The target was the LUD domain-containing protein from Gluconobacter.

Target sequence: MSGSREAILDTIRKNHVQGDRARPTVPLFDQAAPADLKALFQKSLERMGGKMLTPDAADPMAPVRQAIVKPGPVLSCVPEFQGDMQITPQTKPTDIAPVEYAVLRAAFGVAETGSLCFTEKQLLVNTTGFLPQHLVILLDPAQIVFNLHNAYQRPEWTQAHYAVFQSGPSATADIEGVLVHGAQGVRSLSVLFHPAS

Starting minibinder sequence: GAIIFLMIFKNGRIEVRALSEEDDIKLPGPFENPDAFEPVEADVEVEDGKATVTVEDPDGNEHEFIFPAPDPDDEDPSPSQLLIIKQN

This is the structural model for those sequences.
Amino acid sequence: MSGSREAILDTIRKNHVQGDRARPTVPLFDQAAPADLKALFQKSLERMGGKMLTPDAADPMAPVRQAIVKPGPVLSCVPEFQGDMQITPQTKPTDIAPVEYAVLRAAFGVAETGSLCFTEKQLLVNTTGFLPQHLVILLDPAQIVFNLHNAYQRPEWTQAHYAVFQSGPSATADIEGVLVHGAQGVRSLSVLFHPAS
Amino acid sequence: GAIIFLMIFKNGRIEVRALSEEDDIKLPGPFENPDAFEPVEADVEVEDGKATVTVEDPDGNEHEFIFPAPDPDDEDPSPSQLLIIKQN
């Protein structure tokens, strides 16, 4: 047991060192990075089956309204968009289960994996990111990091009591583990680049 | 606290692994070292269109996640979603 624990620690240290070193030595890449990270995020998101919505400068929330095509309750957890429902201190998972669309803001995105990070601050009730049939996500394009190593260093992740990365399939899709049957992820995930105020 | 790795497949299968945060270590990338996460037992109870997934982490603490119940007619074995969940 102790030998297995030490091997895990050595592996974690090795993988982390790569991400940490990139920041001090890559100032020239950072000069090009915001457009490159935004484009990489979109490519990665679409590879996992997500959808990038087209911004509309004249009506910033029109793409969100247009993404909501099926009838059913719309839960909004963002001040930018009014839905049919809101989270209150009394809200329980059974109240969220019938939601057709949830509109959320991600804390940040991860370009390499097309991943979105949500904490309790964005989810409000932890099941908000899992139980709705469809997710429509606002993402500030200035809040995109390159990879998961950079993501793990973000204070949103390190300081949260509950946080989730939602991403597409692993590059090593043959990962072995305990397989059980009986759960489904969200049916669709759409992202709109939208700066936070 | 624990870090829970969940891979959800289109046919409703899931793969569960976990890592304890007790060791004050930074989480490895599951794409680079998936074996750093230990396979853990999970139980799934499906009721009223919901799947309640209960996971026991390496420290013996239980974690509960609630997802939609799977479509019983979907036989696609490909992955659909990867979740990395921190719960303290």

All structures and binding outcomes here were predicted by computation, and none was measured.

The first variant carried P70->A in a binder loop, where the proline had rested against target H181, G182 and A183. The modelled interface improved, and this variant became the running best. A70 stayed against target G182 and A183 and formed a backbone hydrogen bond with G182. Unlike proline, alanine has a backbone NH to donate, which probably helped the loop pair with the target's main chain.

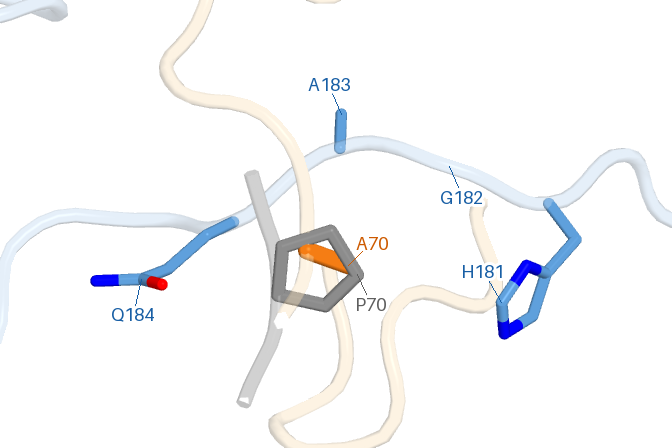
Binder P70->A beside target H181, G182, A183 and Q184, with the old side chain gray, the new one orange and target residues blue. Throughout, dashed lines are the polar contacts of just the one model drawn; the description keeps to bonds found in a majority of the models.

S80->A changed a binder loop serine that grazed target G168, P169 and G185. It was predicted to be neutral and was not kept. The alanine still brushed target G168 and P169, suggesting that the hydroxyl had contributed little.

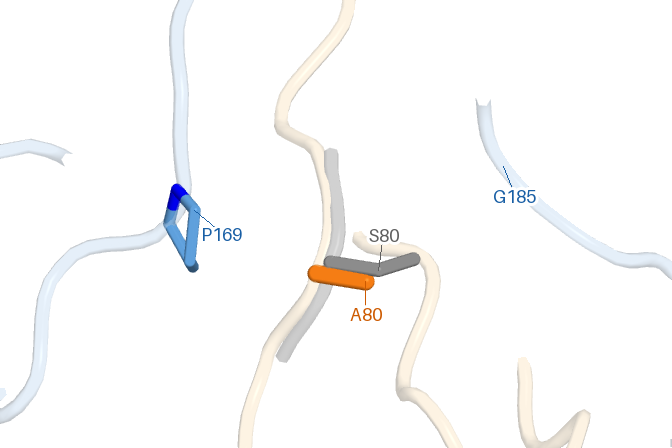
Binder S80->A with target P169 and G185.

In binder strand 6, L82->V replaced a leucine whose backbone hydrogen-bonded to that of target S167. The variant was a better predicted binder, and V82 was carried forward. The same bond persisted, while binder E15 lost contact with target L179. Valine's preference for strands may have played a part, but the contacts did not explain the gain.

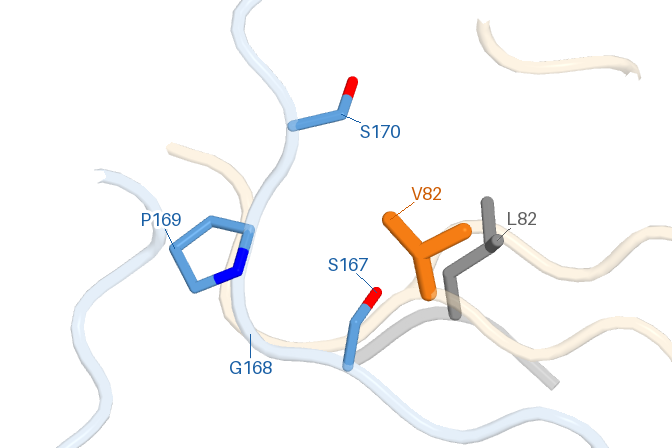
Binder L82->V alongside target S167, G168, P169 and S170.

K50->L, in binder strand 4, exchanged a lysine lying against target A97 for a hydrophobic residue. Predicted binding was about the same, so the running best retained K50. The leucine only skimmed target T94, A97 and L131, and binder I66 lost its contact with target L131. The new side chain apparently sat too loosely to add useful packing.

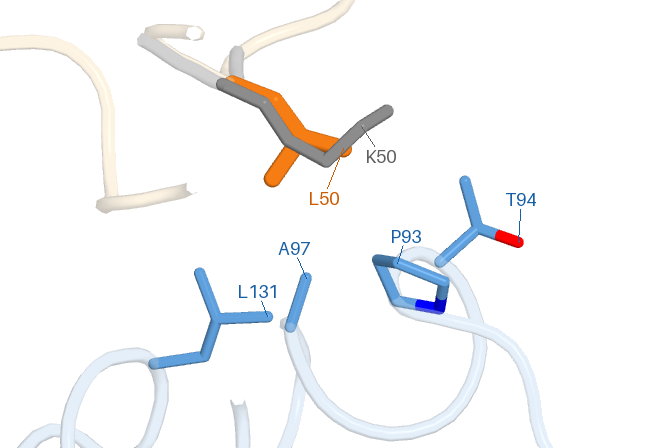
Binder K50->L near target P93, T94, A97 and L131.

V46->I enlarged a valine in binder strand 3 that had only just reached target G182. The modelled interface was no better or worse, and V46 stayed. Isoleucine made fuller contact with target G182, and binder E15 regained target L179, but binder V44 and Q81 lost contact with target G182 and V186, respectively. The gains and losses may have cancelled.

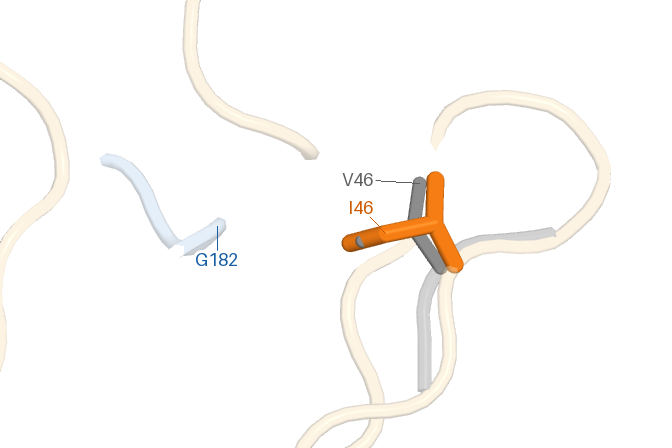
Binder V46->I next to target G182.

The next variant combined E15->P in binder strand 2 with K86->Q in strand 6. E15 had touched target G177. K86 had lain against target W157, hydrogen-bonded to the backbones of W157, T158 and A160, and paired its own backbone with A163. The modelled interface deteriorated sharply, and both substitutions were dropped. P15 made no stable target contact, while Q86 kept most of the lysine's partners but lost target T158. The binder shifted, separating its I8 from target Q184 and G185 and breaking the hydrogen bond between its N11 and target H181. Proline may have distorted the strand, or the lysine's charge may have mattered among the target's backbone carbonyls; this variant could not separate the two.

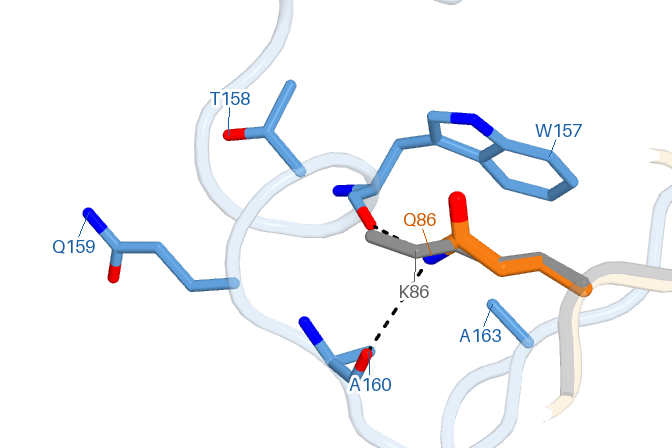
Binder K86->Q with target W157, T158, Q159, A160 and A163.

Q87->N shortened a glutamine in binder strand 6 that leaned on target Y162. The substitution was expected neither to help nor to hurt and was set aside. Asparagine still reached target Y162, so either amide seemed adequate, although binder Q81 lost contact with target V186.

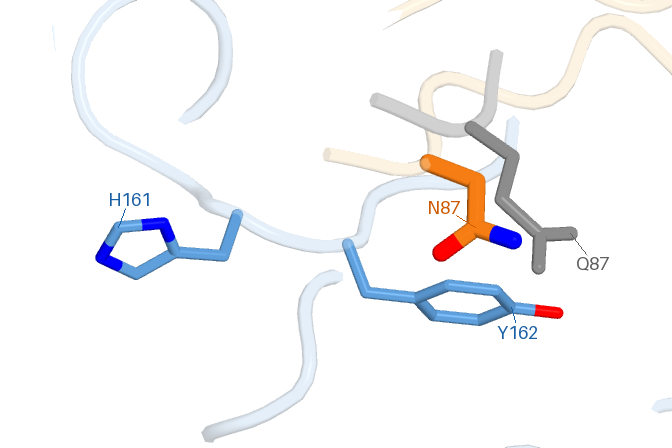
Binder Q87->N beside target H161 and Y162.

V82->R put a long, charged side chain where the binder's valine shared a backbone hydrogen bond with target S167. Predicted binding hardly changed, and V82 remained. The bond survived, as it had with each residue at this position. Elsewhere, binder F9 gained target A183 and Q184 and binder R13 gained target V180, perhaps offsetting contacts lost by binder I8 and N11.

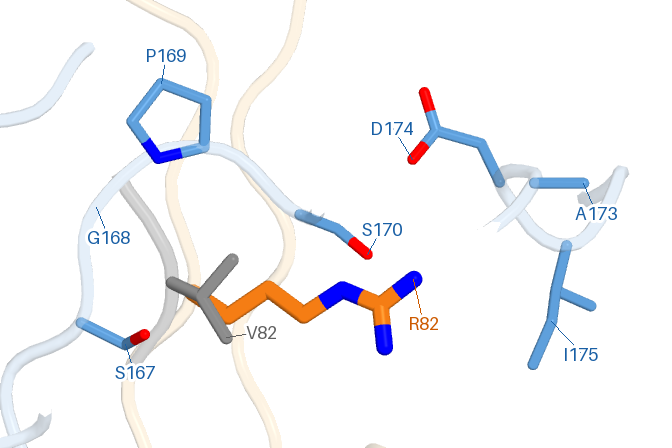
Binder V82->R among target S167 to S170 and A173 to I175.

E15->A trimmed the glutamate in binder strand 2 that touched target G177. This was predicted to be neutral, leaving the running best as it was. Alanine made only glancing contact with target I175, V178 and L179. The glutamate side chain thus seemed dispensable, and its removal alone was unlikely to explain the earlier result of E15->P with K86->Q.

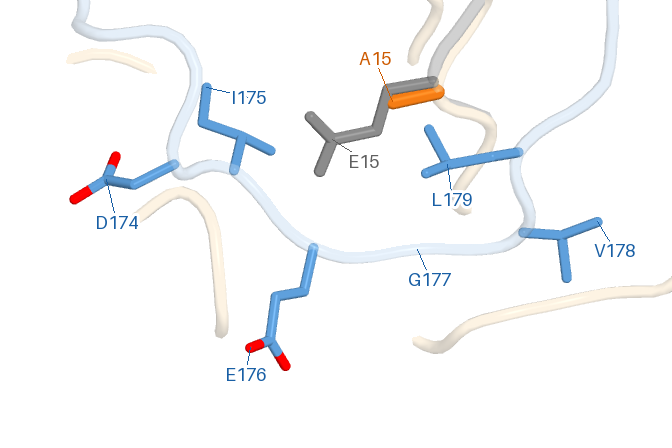
Binder E15->A with the target stretch from D174 to L179.

G29->N added a side chain to a binder loop glycine that lay at the edge of contact with target L148, H149 and Y152. It was predicted to improve binding and joined the running best. N29 settled against target L148, although binder E32 lost its hydrogen bond to target H149. Binder R13 also gained target H181, and target R187 formed a salt bridge with binder D74 and a hydrogen bond with the backbone of binder D76. The benefit could have come from local packing or from these more distant adjustments.

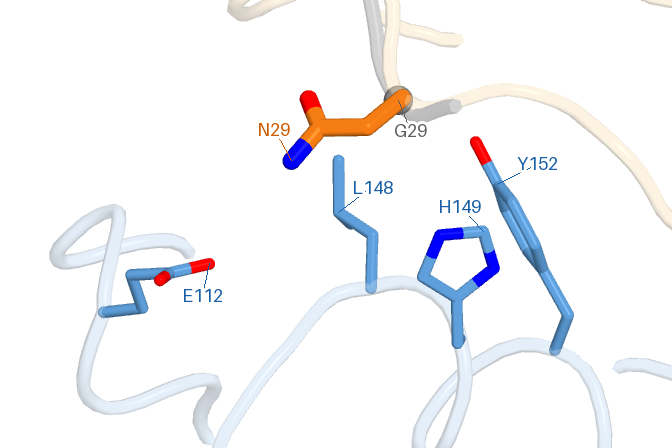
Binder G29->N near target E112, L148, H149 and Y152.

D24->L in binder helix 1 was paired with K50->L in strand 4. D24 had made no lasting target contact, and K50 had rested on target A97. The variant was a better predicted binder, and both substitutions were carried forward. L24 met target Y152, while L50 nestled among target P93, T94, A97 and L131. Among other rearrangements, binder I4 gained target W157, and binder F9 took over from I8 at target Q184. Added hydrophobic burial was a plausible cause. The earlier neutral result for K50->L hinted at a role for L24, but D24->L was not tested alone and L50 now sat more snugly, so neither could take sole credit.

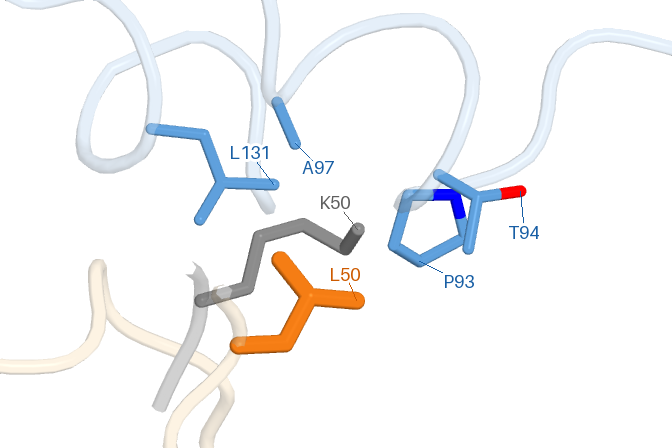
Binder K50->L in the paired variant, with target P93, T94, A97 and L131.

In binder strand 1, F9->E replaced an aromatic ring lying across target A183, Q184 and G185 with an acid. It was predicted to impair binding, and F9 was retained. Glutamate still touched target Q184 and G185 and hydrogen-bonded to the G185 backbone, but no longer reached A183. Binder P68 also lost target F130, among other shifts. The new hydrogen bond probably could not repay the loss of the ring's broad surface and the cost of partly burying a charge.

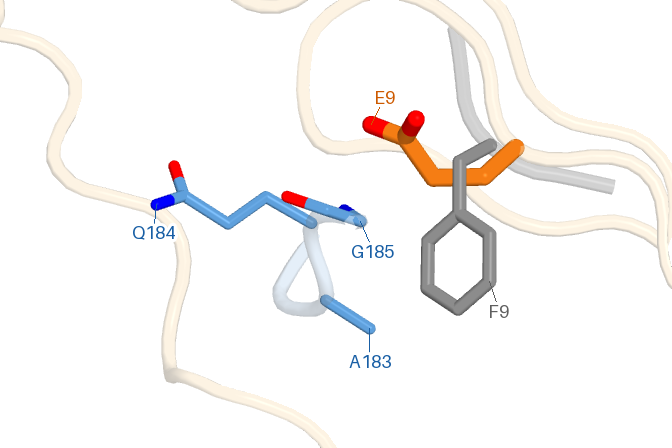
Binder F9->E against target A183, Q184 and G185.

G12->Q altered a binder loop glycine whose backbone hydrogen-bonded with that of target G182. The modelled interface held level, and the substitution was not adopted. Glutamine preserved the bond but added no contact of its own, suggesting that the main chain did the work here.

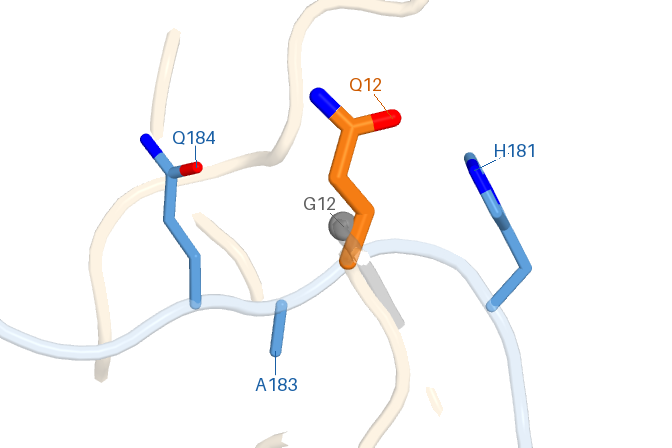
Binder G12->Q near target H181, A183 and Q184.

E15->A was then made on the updated running best, where binder E15 touched target G177 and L179. It was again predicted to be neutral and was left out. Alanine now rested on target I175. Binder F5 and I8 gained contacts as I4 and F9 lost some, which looked like an even trade.

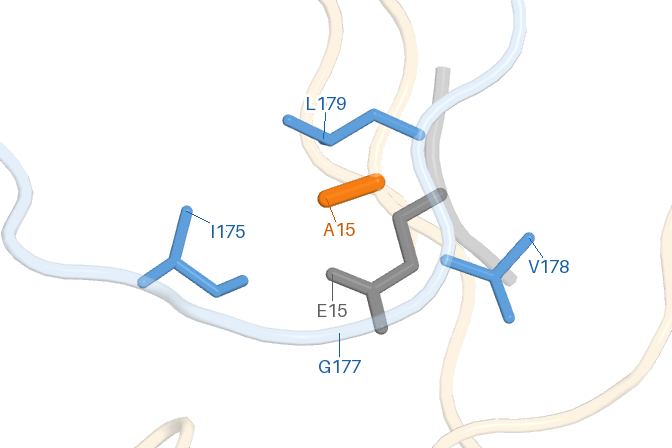
Binder E15->A with target I175, G177, V178 and L179.

R13->I replaced an arginine in binder strand 2 that ran along target L179, V180 and H181 and shared a backbone hydrogen bond with A183. The variant was a comparable predicted binder, so R13 stayed. Isoleucine kept target L179 and H181 but lost the bond, while neighboring binder I14 picked up target V180, possibly compensating.

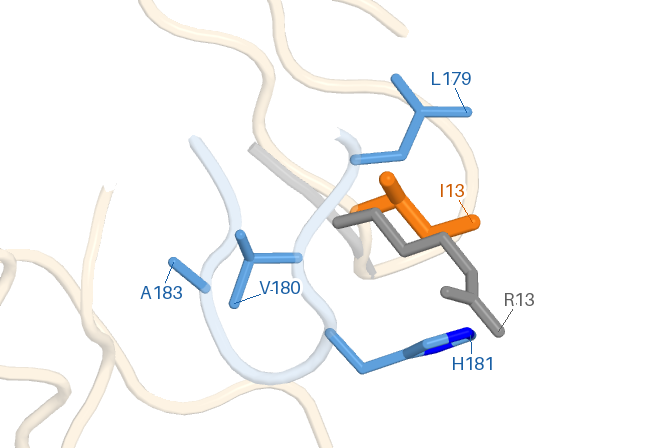
Binder R13->I alongside target L179, V180, H181 and A183.

L50->M changed the leucine in binder strand 4 that sat among target P93, T94, A97 and L131. No appreciable effect on binding was predicted, and L50 remained. Methionine contacted the same residues, so this largely nonpolar patch appeared to accept either side chain.

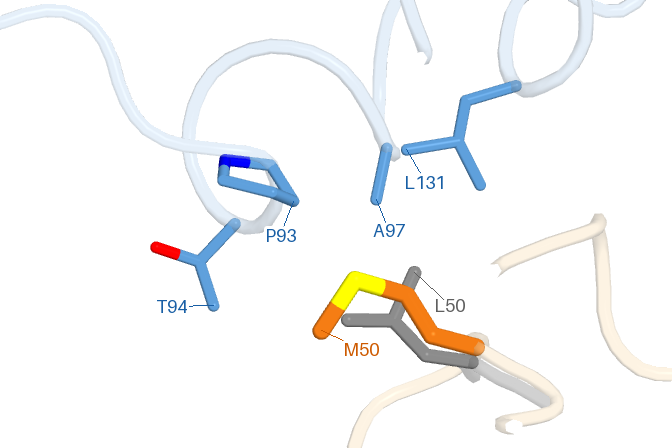
Binder L50->M among target P93, T94, A97 and L131.

The best design overall carried D24->L, G29->N, K50->L, P70->A and L82->V, and was a far better predicted binder than the start, with a confidently modelled interface.

Final sequence: GAIIFLMIFKNGRIEVRALSEEDLIKLPNPFENPDAFEPVEADVEVEDGLATVTVEDPDGNEHEFIFPAADPDDEDPSPSQVLIIKQN

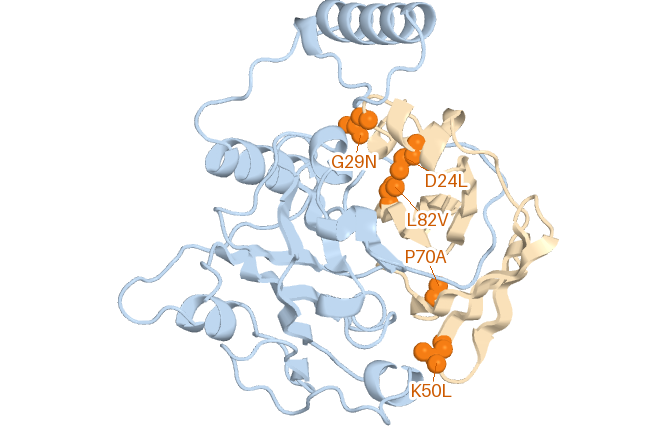
The whole final complex, with the target pale blue, the binder pale orange and side chains that differ from the start as orange spheres.

The predictions favored a binder that paired with the target's backbone in two regions. Binder I84, K86 and N88 bonded to target F165, A163 and H161, while binder G12, R13, I14 and A70 engaged the target loop from V180 to A183. Alanine, with its free backbone NH, was preferred to proline at binder position 70. At position 82, valine was preferred to leucine, though arginine did about as well as valine.

Around these bonds, the favored design placed nonpolar side chains: binder F9 on target A183 to G185, binder L24 on target Y152, and leucine at binder position 50, where methionine served equally, on the target patch around P93 and L131. Asparagine was preferred to glycine at binder position 29, beside target L148. Binder F31 and I84 covered target F165, and binder F67, P68, L83 and I85 surrounded target F130, although these positions were never varied.

The substitutions tried at binder positions 12, 13, 46, 80 and 87, and alanine at 15, made little predicted difference. The predictions argued against an acid in place of binder F9 and, most strongly, against combining a strand proline at position 15 with glutamine in place of K86.